Side-chain replacements in a minibinder against 2-dehydro-3-deoxyphosphooctonate aldolase

The target is 2-dehydro-3-deoxyphosphooctonate aldolase from Oceanobacillus: MAHNFYNGRICLNVLAADITNAKEIYEATDGHVLIGLLSSNYNSVHEALEDIKVYDKELDGAISLGLGGGNPEQWKMVADISREYQPRHINQVFPKVGYTRATVNHSQTMINSLVKPTGRPGFVDIATGPTNKDPIIVEVEAAIQLSKEMGGNSLKFFPMGGTSRLEEYEAVAEACAREGFYLEPTGGIDVQNSSQIMEIALRAGVKKVIPHVYSSIIDASTGRTKLEDVQSIYHFVKQLGDQYGE

The starting binder has 63 residues: SEKDEFMFMFEEELFEFLEKNIGKEPEKFSKARSDFIEEMKDRFKEQFGDEDPDEFFKPYLKN

The site consists mostly of target loops, with several glycines that leave backbone accessible. The binder's first helix runs from target Phe158–Arg165, past Tyr214 and Ser215, to Leu38, Gly68 and Gly69. The following binder loop meets target Leu15–Ala17, and the second helix lies against target Ala220–Gly223.

All structures and binding effects here are computed, and none has been tested experimentally. Each design makes replacements in the parent sequence, the best binder so far, and is compared with it.

1. On this prediction, p.Glu12Gln with p.Phe29Leu would make binding far weaker. In the parent sequence, Glu12 rests against target Phe158 and Pro159, and Phe29 against target Ala220, Thr222 and Gly223. The design cannot be placed reliably, and losing either the charge or the ring could be responsible.

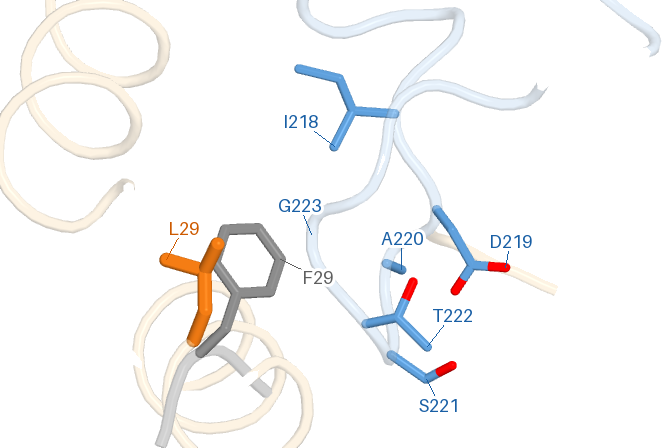
Replacement p.Phe29Leu is overlaid on the parent's pose, with the old side chain gray, the new one orange and target Ile218–Gly223 blue. In every panel, a dashed line is a polar contact in that particular model; the text goes by what most predictions agree on, which may be fewer bonds.

2. If the binder is given p.Glu5Tyr and p.Phe8Val, it is predicted to bind worse. Tyrosine cannot reproduce Glu5's salt bridge to target Arg165, and valine offers less surface than Phe8 presents to target Pro159, Gly161 and Arg165. The new contacts are uncertain.

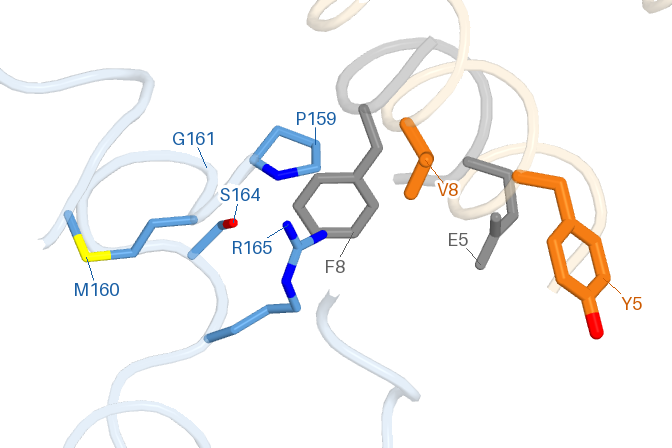
Replacements p.Phe8Val and p.Glu5Tyr appear with target Pro159, Gly161 and Arg165.

3. With p.Phe8Tyr and p.Arg33Lys, the binder's predicted hold loosens greatly. One adds a hydroxyl to the ring beside target Pro159 and Gly161; the other shortens the positive side chain touching target Ala220. Both are chemically conservative, and no dependable structure emerges to explain the drop.

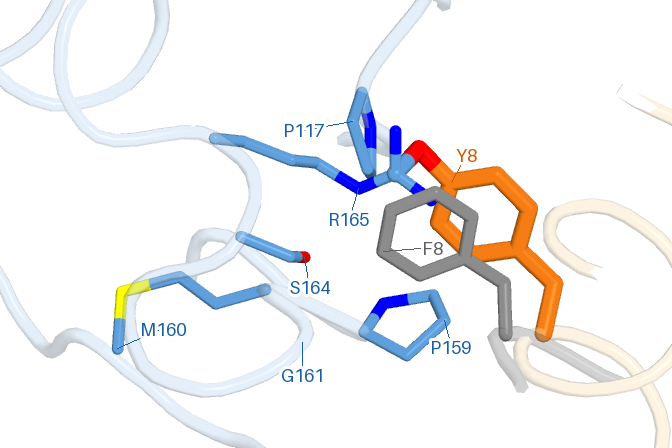
Replacement p.Phe8Tyr appears with target Pro159, Gly161 and Arg165.

4. Should p.Phe8Tyr, p.Glu11Asp, p.Phe15Ile and p.Ile22Phe be made, recognition is expected to deteriorate sharply. The shorter aspartate may miss Glu11's hydrogen bond to the target Gly161 backbone, and phenylalanine may crowd Ile22's place against target Leu15–Ala17. With the binder's position unresolved, these remain guesses.

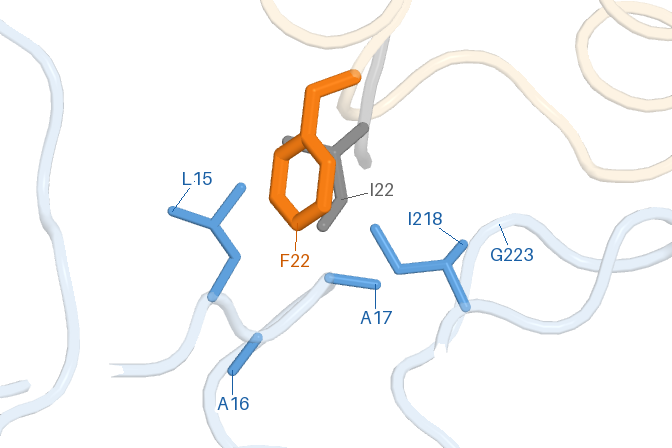
Replacement p.Ile22Phe appears with target Leu15–Ala17.

5. In the p.Glu19Ala, p.Ile22Val design, modelled binding is far weaker than in the parent sequence. Binder Glu19 ordinarily touches target Leu38 and Gly68 and hydrogen-bonds to the Gly69 backbone. Trimming both it and Ile22 plausibly removes neighbouring footholds, although no trustworthy arrangement is found.

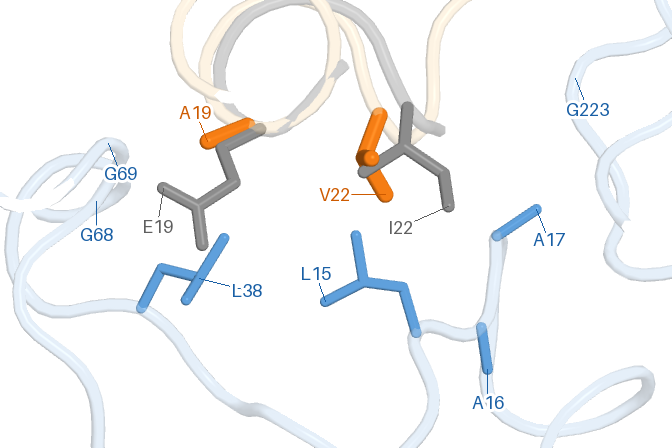
Replacements p.Ile22Val and p.Glu19Ala are overlaid on the parent's pose beside target Leu15–Ala17, Leu38 and Gly69.

6. Upon p.Glu11Leu, p.Leu18His, p.Glu19Tyr and p.Ile22Tyr, the complex is predicted to form much less readily. The glutamates that bond to target Gly161 and Gly69 disappear, and three rings arrive close together. Lost bonds or crowding might explain why the model cannot settle on a placement.

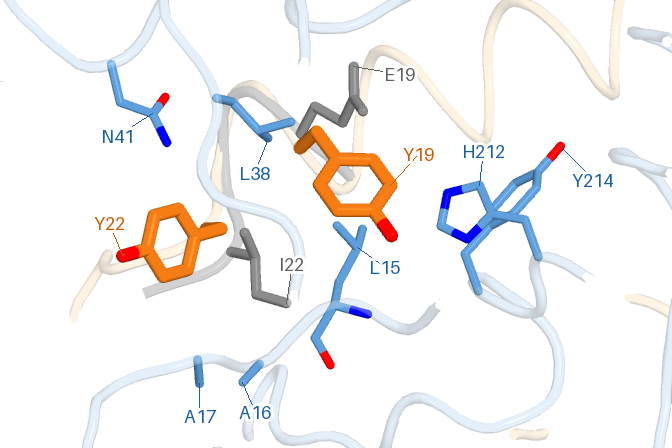
Replacements p.Glu19Tyr and p.Ile22Tyr are overlaid on the parent's pose beside target Leu15, Leu38 and Tyr214.

7. On this prediction, p.Phe15Asp with p.Leu18Ala would make binding stronger. Binder Phe15 lies against target Gly69, Phe158, His212 and Tyr214, whereas Asp15 hydrogen-bonds to the backbone and side chain of target Ser215. Binder Ala18 keeps only Leu18's contact with that serine. Binder Glu19 gains target Tyr214 and, through its own backbone, a hydrogen bond to target Asn41. Smaller side chains may let the helix reseat, with the carboxylate accepting the serine's hydrogen bonds. This becomes the parent sequence.

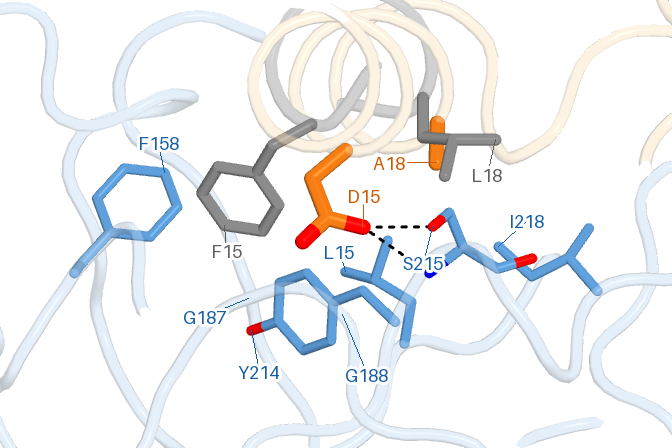
Replacements p.Phe15Asp and p.Leu18Ala appear with target Tyr214, Ser215 and Ile218.

8. Given p.Asp15Arg, p.Ala18Glu, p.Glu19Asp and p.Lys62Arg, the binder is expected to bind far worse. Arginine's side chain cannot accept hydrogen bonds from target Ser215, and a shorter acid at position 19 may fall short of target Gly69. The modelled complex is too uncertain to confirm either idea.

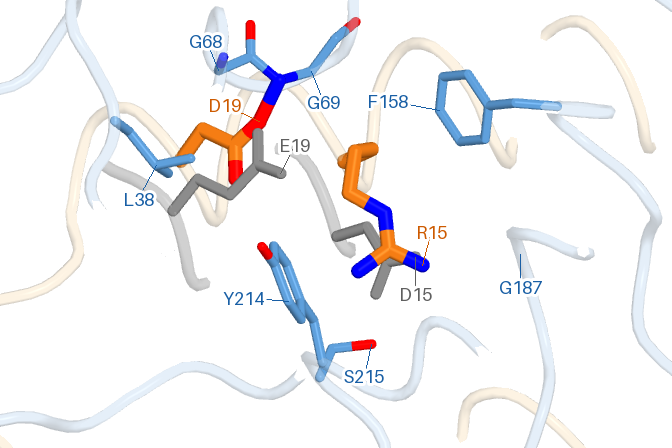
Replacements p.Glu19Asp and p.Asp15Arg appear with target Gly69, Tyr214 and Ser215.

9. With p.Glu5Asp and p.Lys62Leu, the predicted hold is essentially unchanged. Binder Asp5 preserves the salt bridge to target Arg165. Position 62 releases target Ala220, while binder Glu16 picks up target Gly70, perhaps in compensation. Neither replacement is kept.

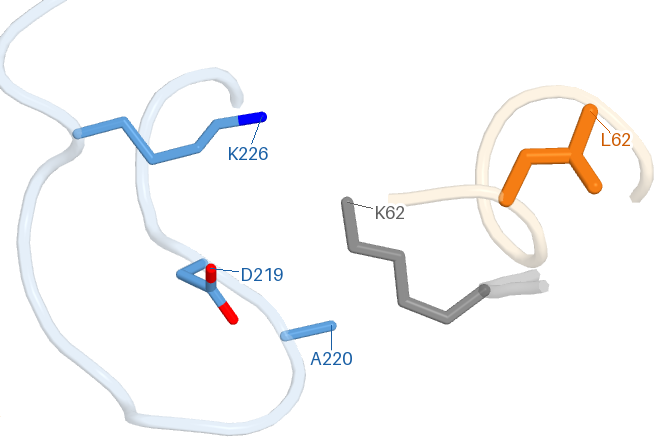
Replacement p.Lys62Leu appears with target Asp219, Ala220 and Lys226.

10. Should p.Glu16Gln and p.Lys24Gln be made, recognition is expected to continue much as before. Position 16 eases its contact with target Gly69, and position 24 still only grazes target Thr222. Both seem peripheral, and the parent sequence stays.

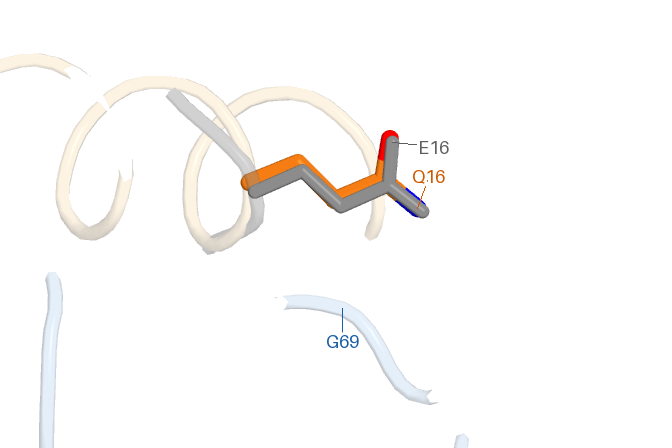
Replacement p.Glu16Gln appears with target Gly69.

11. In the p.Ala18Leu, p.Arg33Tyr design, computed binding is far weaker. Binder Leu18 regains target Ile218, and Tyr33 keeps target Ala220. Further along the first helix, however, the salt bridge to target Arg165 and contacts with target Gly161 and Phe158 vanish. The bulkier leucine may shift that helix.

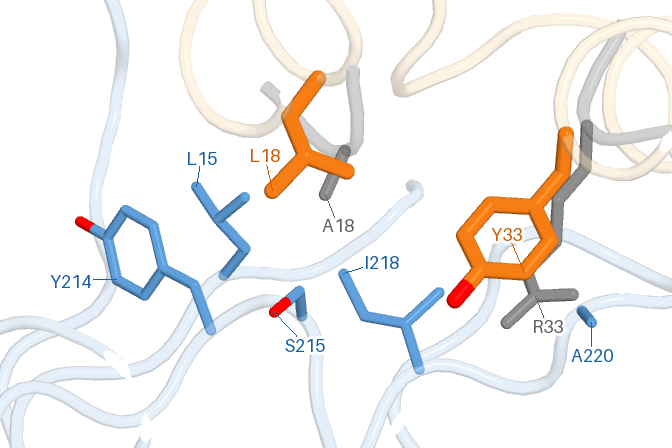
Replacements p.Ala18Leu and p.Arg33Tyr appear with target Ser215, Ile218 and Ala220.

12. Upon p.Phe8Ile and p.Arg33Tyr, the complex is predicted to form more readily. Position 8 keeps target Gly161 and trades Arg165 for Ser164, while binder Tyr33 rests on target Ala220. The salt bridge and the target Phe158 contact are lost here too, so those losses alone cannot explain design 11. Since both designs carry Tyr33, their difference lies at positions 8 and 18. Both replacements enter the parent sequence.

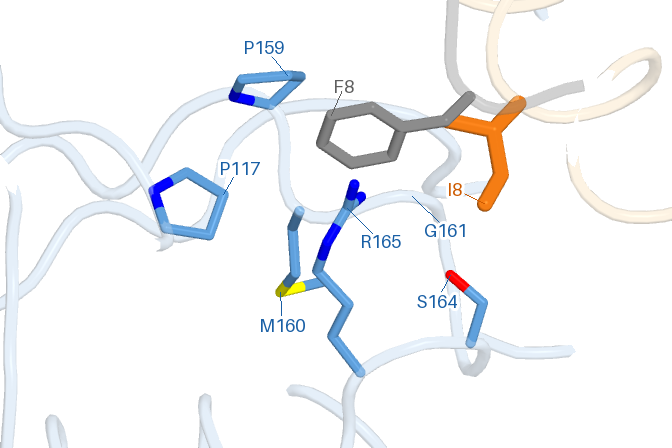
Replacement p.Phe8Ile appears with target Gly161, Ser164 and Arg165.

13. On this prediction, p.Leu14Ile, p.Glu19Asn, p.Lys24Ser and p.Ser30Arg would make binding much weaker. Binder Arg30 gains a hydrogen bond to the target Ser221 backbone, but the shorter Asn19 loses target Tyr214 and Gly69. Binder Asp15 also loses its bond to the target Ser215 backbone. The losses apparently outweigh the gain.

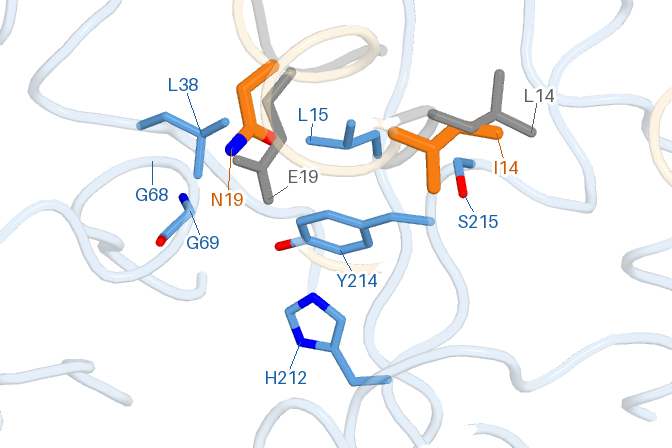
Replacements p.Glu19Asn and p.Leu14Ile appear with target Gly69, Tyr214 and Ser215.

14. If the binder receives p.Ile8His, p.Glu11Asn, p.Lys20His and p.Phe29Val, it is predicted to bind far worse. Positions 8, 11 and 20 make no lasting contact. Of Phe29's target partners, Ile218, Ala220, Thr222 and Gly223, valine retains only Thr222. Binder Asp15 and Glu19 also lose hydrogen bonds, suggesting widespread loosening of the modelled interface.

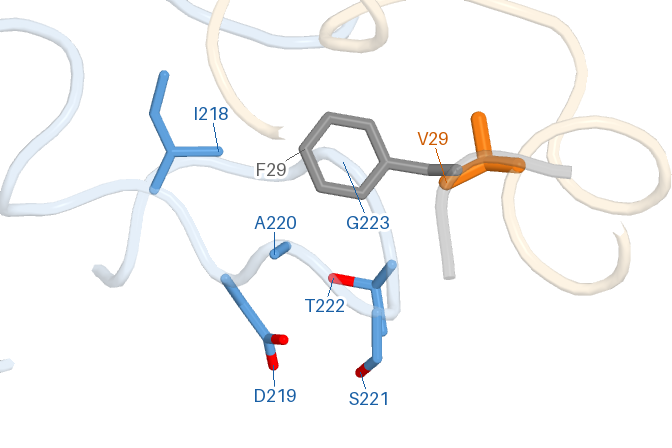
Replacement p.Phe29Val appears with target Ile218–Gly223.

15. With p.Met7Lys, p.Lys28Asp, p.Phe29Tyr and p.Lys62Pro, the predicted hold tightens. Binder Tyr29 covers the same target residues as phenylalanine, Pro62 keeps target Ala220, and positions 7 and 28 remain without steady partners. Binder Ile8 loses target Gly161. The contacts do not explain the gain, and all four replacements pass together into the parent sequence.

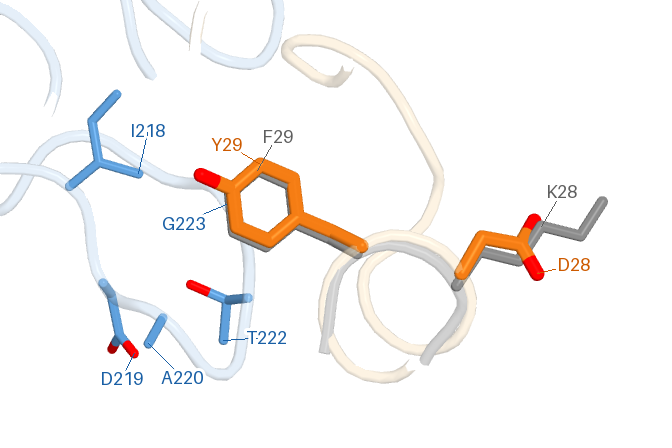
Replacements p.Phe29Tyr and p.Lys28Asp appear with target Ile218, Ala220, Thr222 and Gly223.

16. Should p.Lys20His and p.Tyr29Met be made, recognition is expected to deteriorate severely. Position 20 merely brushes target Asn41 either way, but binder Met29 loses target Ile218 and Ala220. Binder Pro26 and Pro62 also lose contacts with that loop. A flexible chain seems a poor substitute for a flat ring.

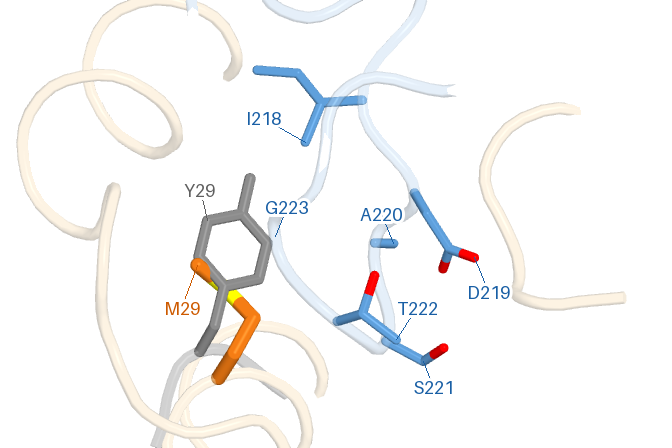
Replacement p.Tyr29Met appears with target Ile218–Gly223.

17. In the p.Glu12Arg, p.Tyr29Ile design, modelled binding is far weaker than in the parent sequence. Position 12 moves from target Pro159 to Phe158, while binder Ile29 only skims target Ala220, Thr222 and Gly223. This again suggests a need for the ring, though the charge reversal may contribute.

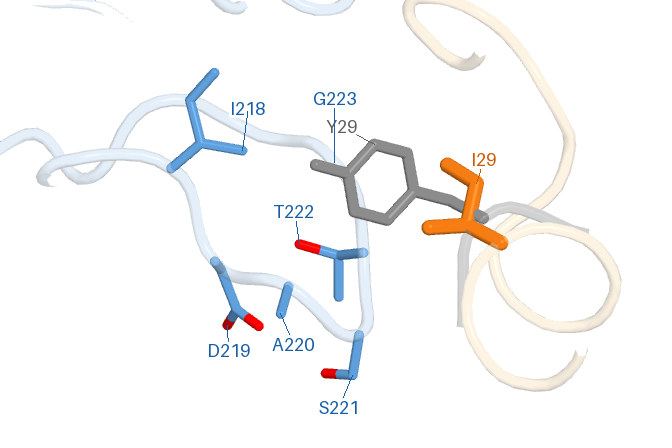
Replacement p.Tyr29Ile appears with target Ile218–Gly223.

18. Upon p.Glu11Ile, p.Ala18Leu, p.Glu19Asp and p.Tyr33Trp, the complex is predicted to form far less readily. These replacements add bulk beside target Ser215 and Ala220 and shorten the acid reaching target Gly69. No reliable binding geometry emerges, so the cause remains open.

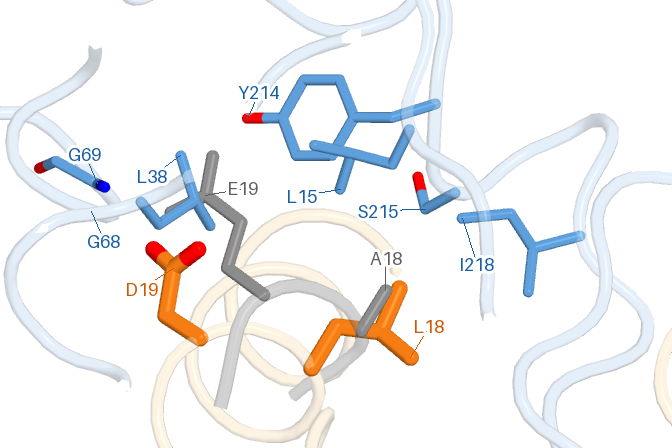
Replacements p.Glu19Asp and p.Ala18Leu appear with target Gly69, Tyr214 and Ser215.

The best overall is design 15, predicted to bind far better than the start, with a confidently modelled interface. It carries p.Met7Lys, p.Phe8Ile, p.Phe15Asp, p.Leu18Ala, p.Lys28Asp, p.Phe29Tyr, p.Arg33Tyr and p.Lys62Pro.

Its sequence is: SEKDEFKIMFEEELDEFAEKNIGKEPEDYSKAYSDFIEEMKDRFKEQFGDEDPDEFFKPYLPN

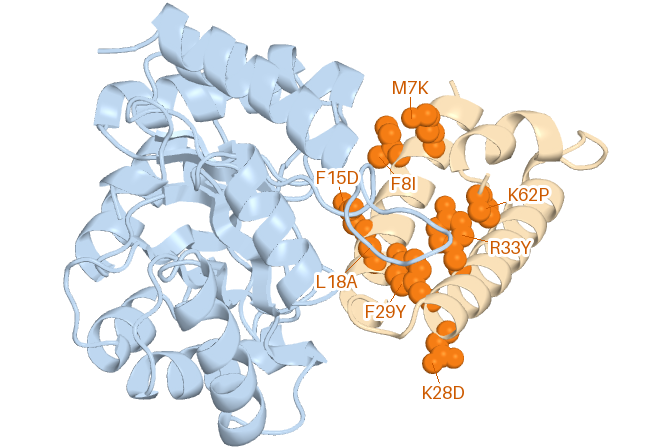
The final complex shows the target pale blue, the binder pale orange and side chains differing from the start as orange spheres.

For this target, the predictions favor a small hydrogen-bond acceptor, aspartate, at binder position 15 together with alanine at 18, both facing target Ser215 alongside binder Leu14. They favor glutamate's reach at 19, toward target Gly69 and Tyr214, and an aromatic ring at 29 across target Ile218–Gly223. Supporting contacts come from binder Ile8 on target Ser164, binder Glu12 on target Pro159, binder Ile22 on target Leu15–Ala17, and binder Tyr33 and Pro62 on target Ala220. The salt bridge to target Arg165 appears dispensable.

The predictions argue against shortening binder residue 19, enlarging 18 once Asp15 is present, or removing the ring at 29. Because every design combines replacements, these preferences for individual positions remain inferences.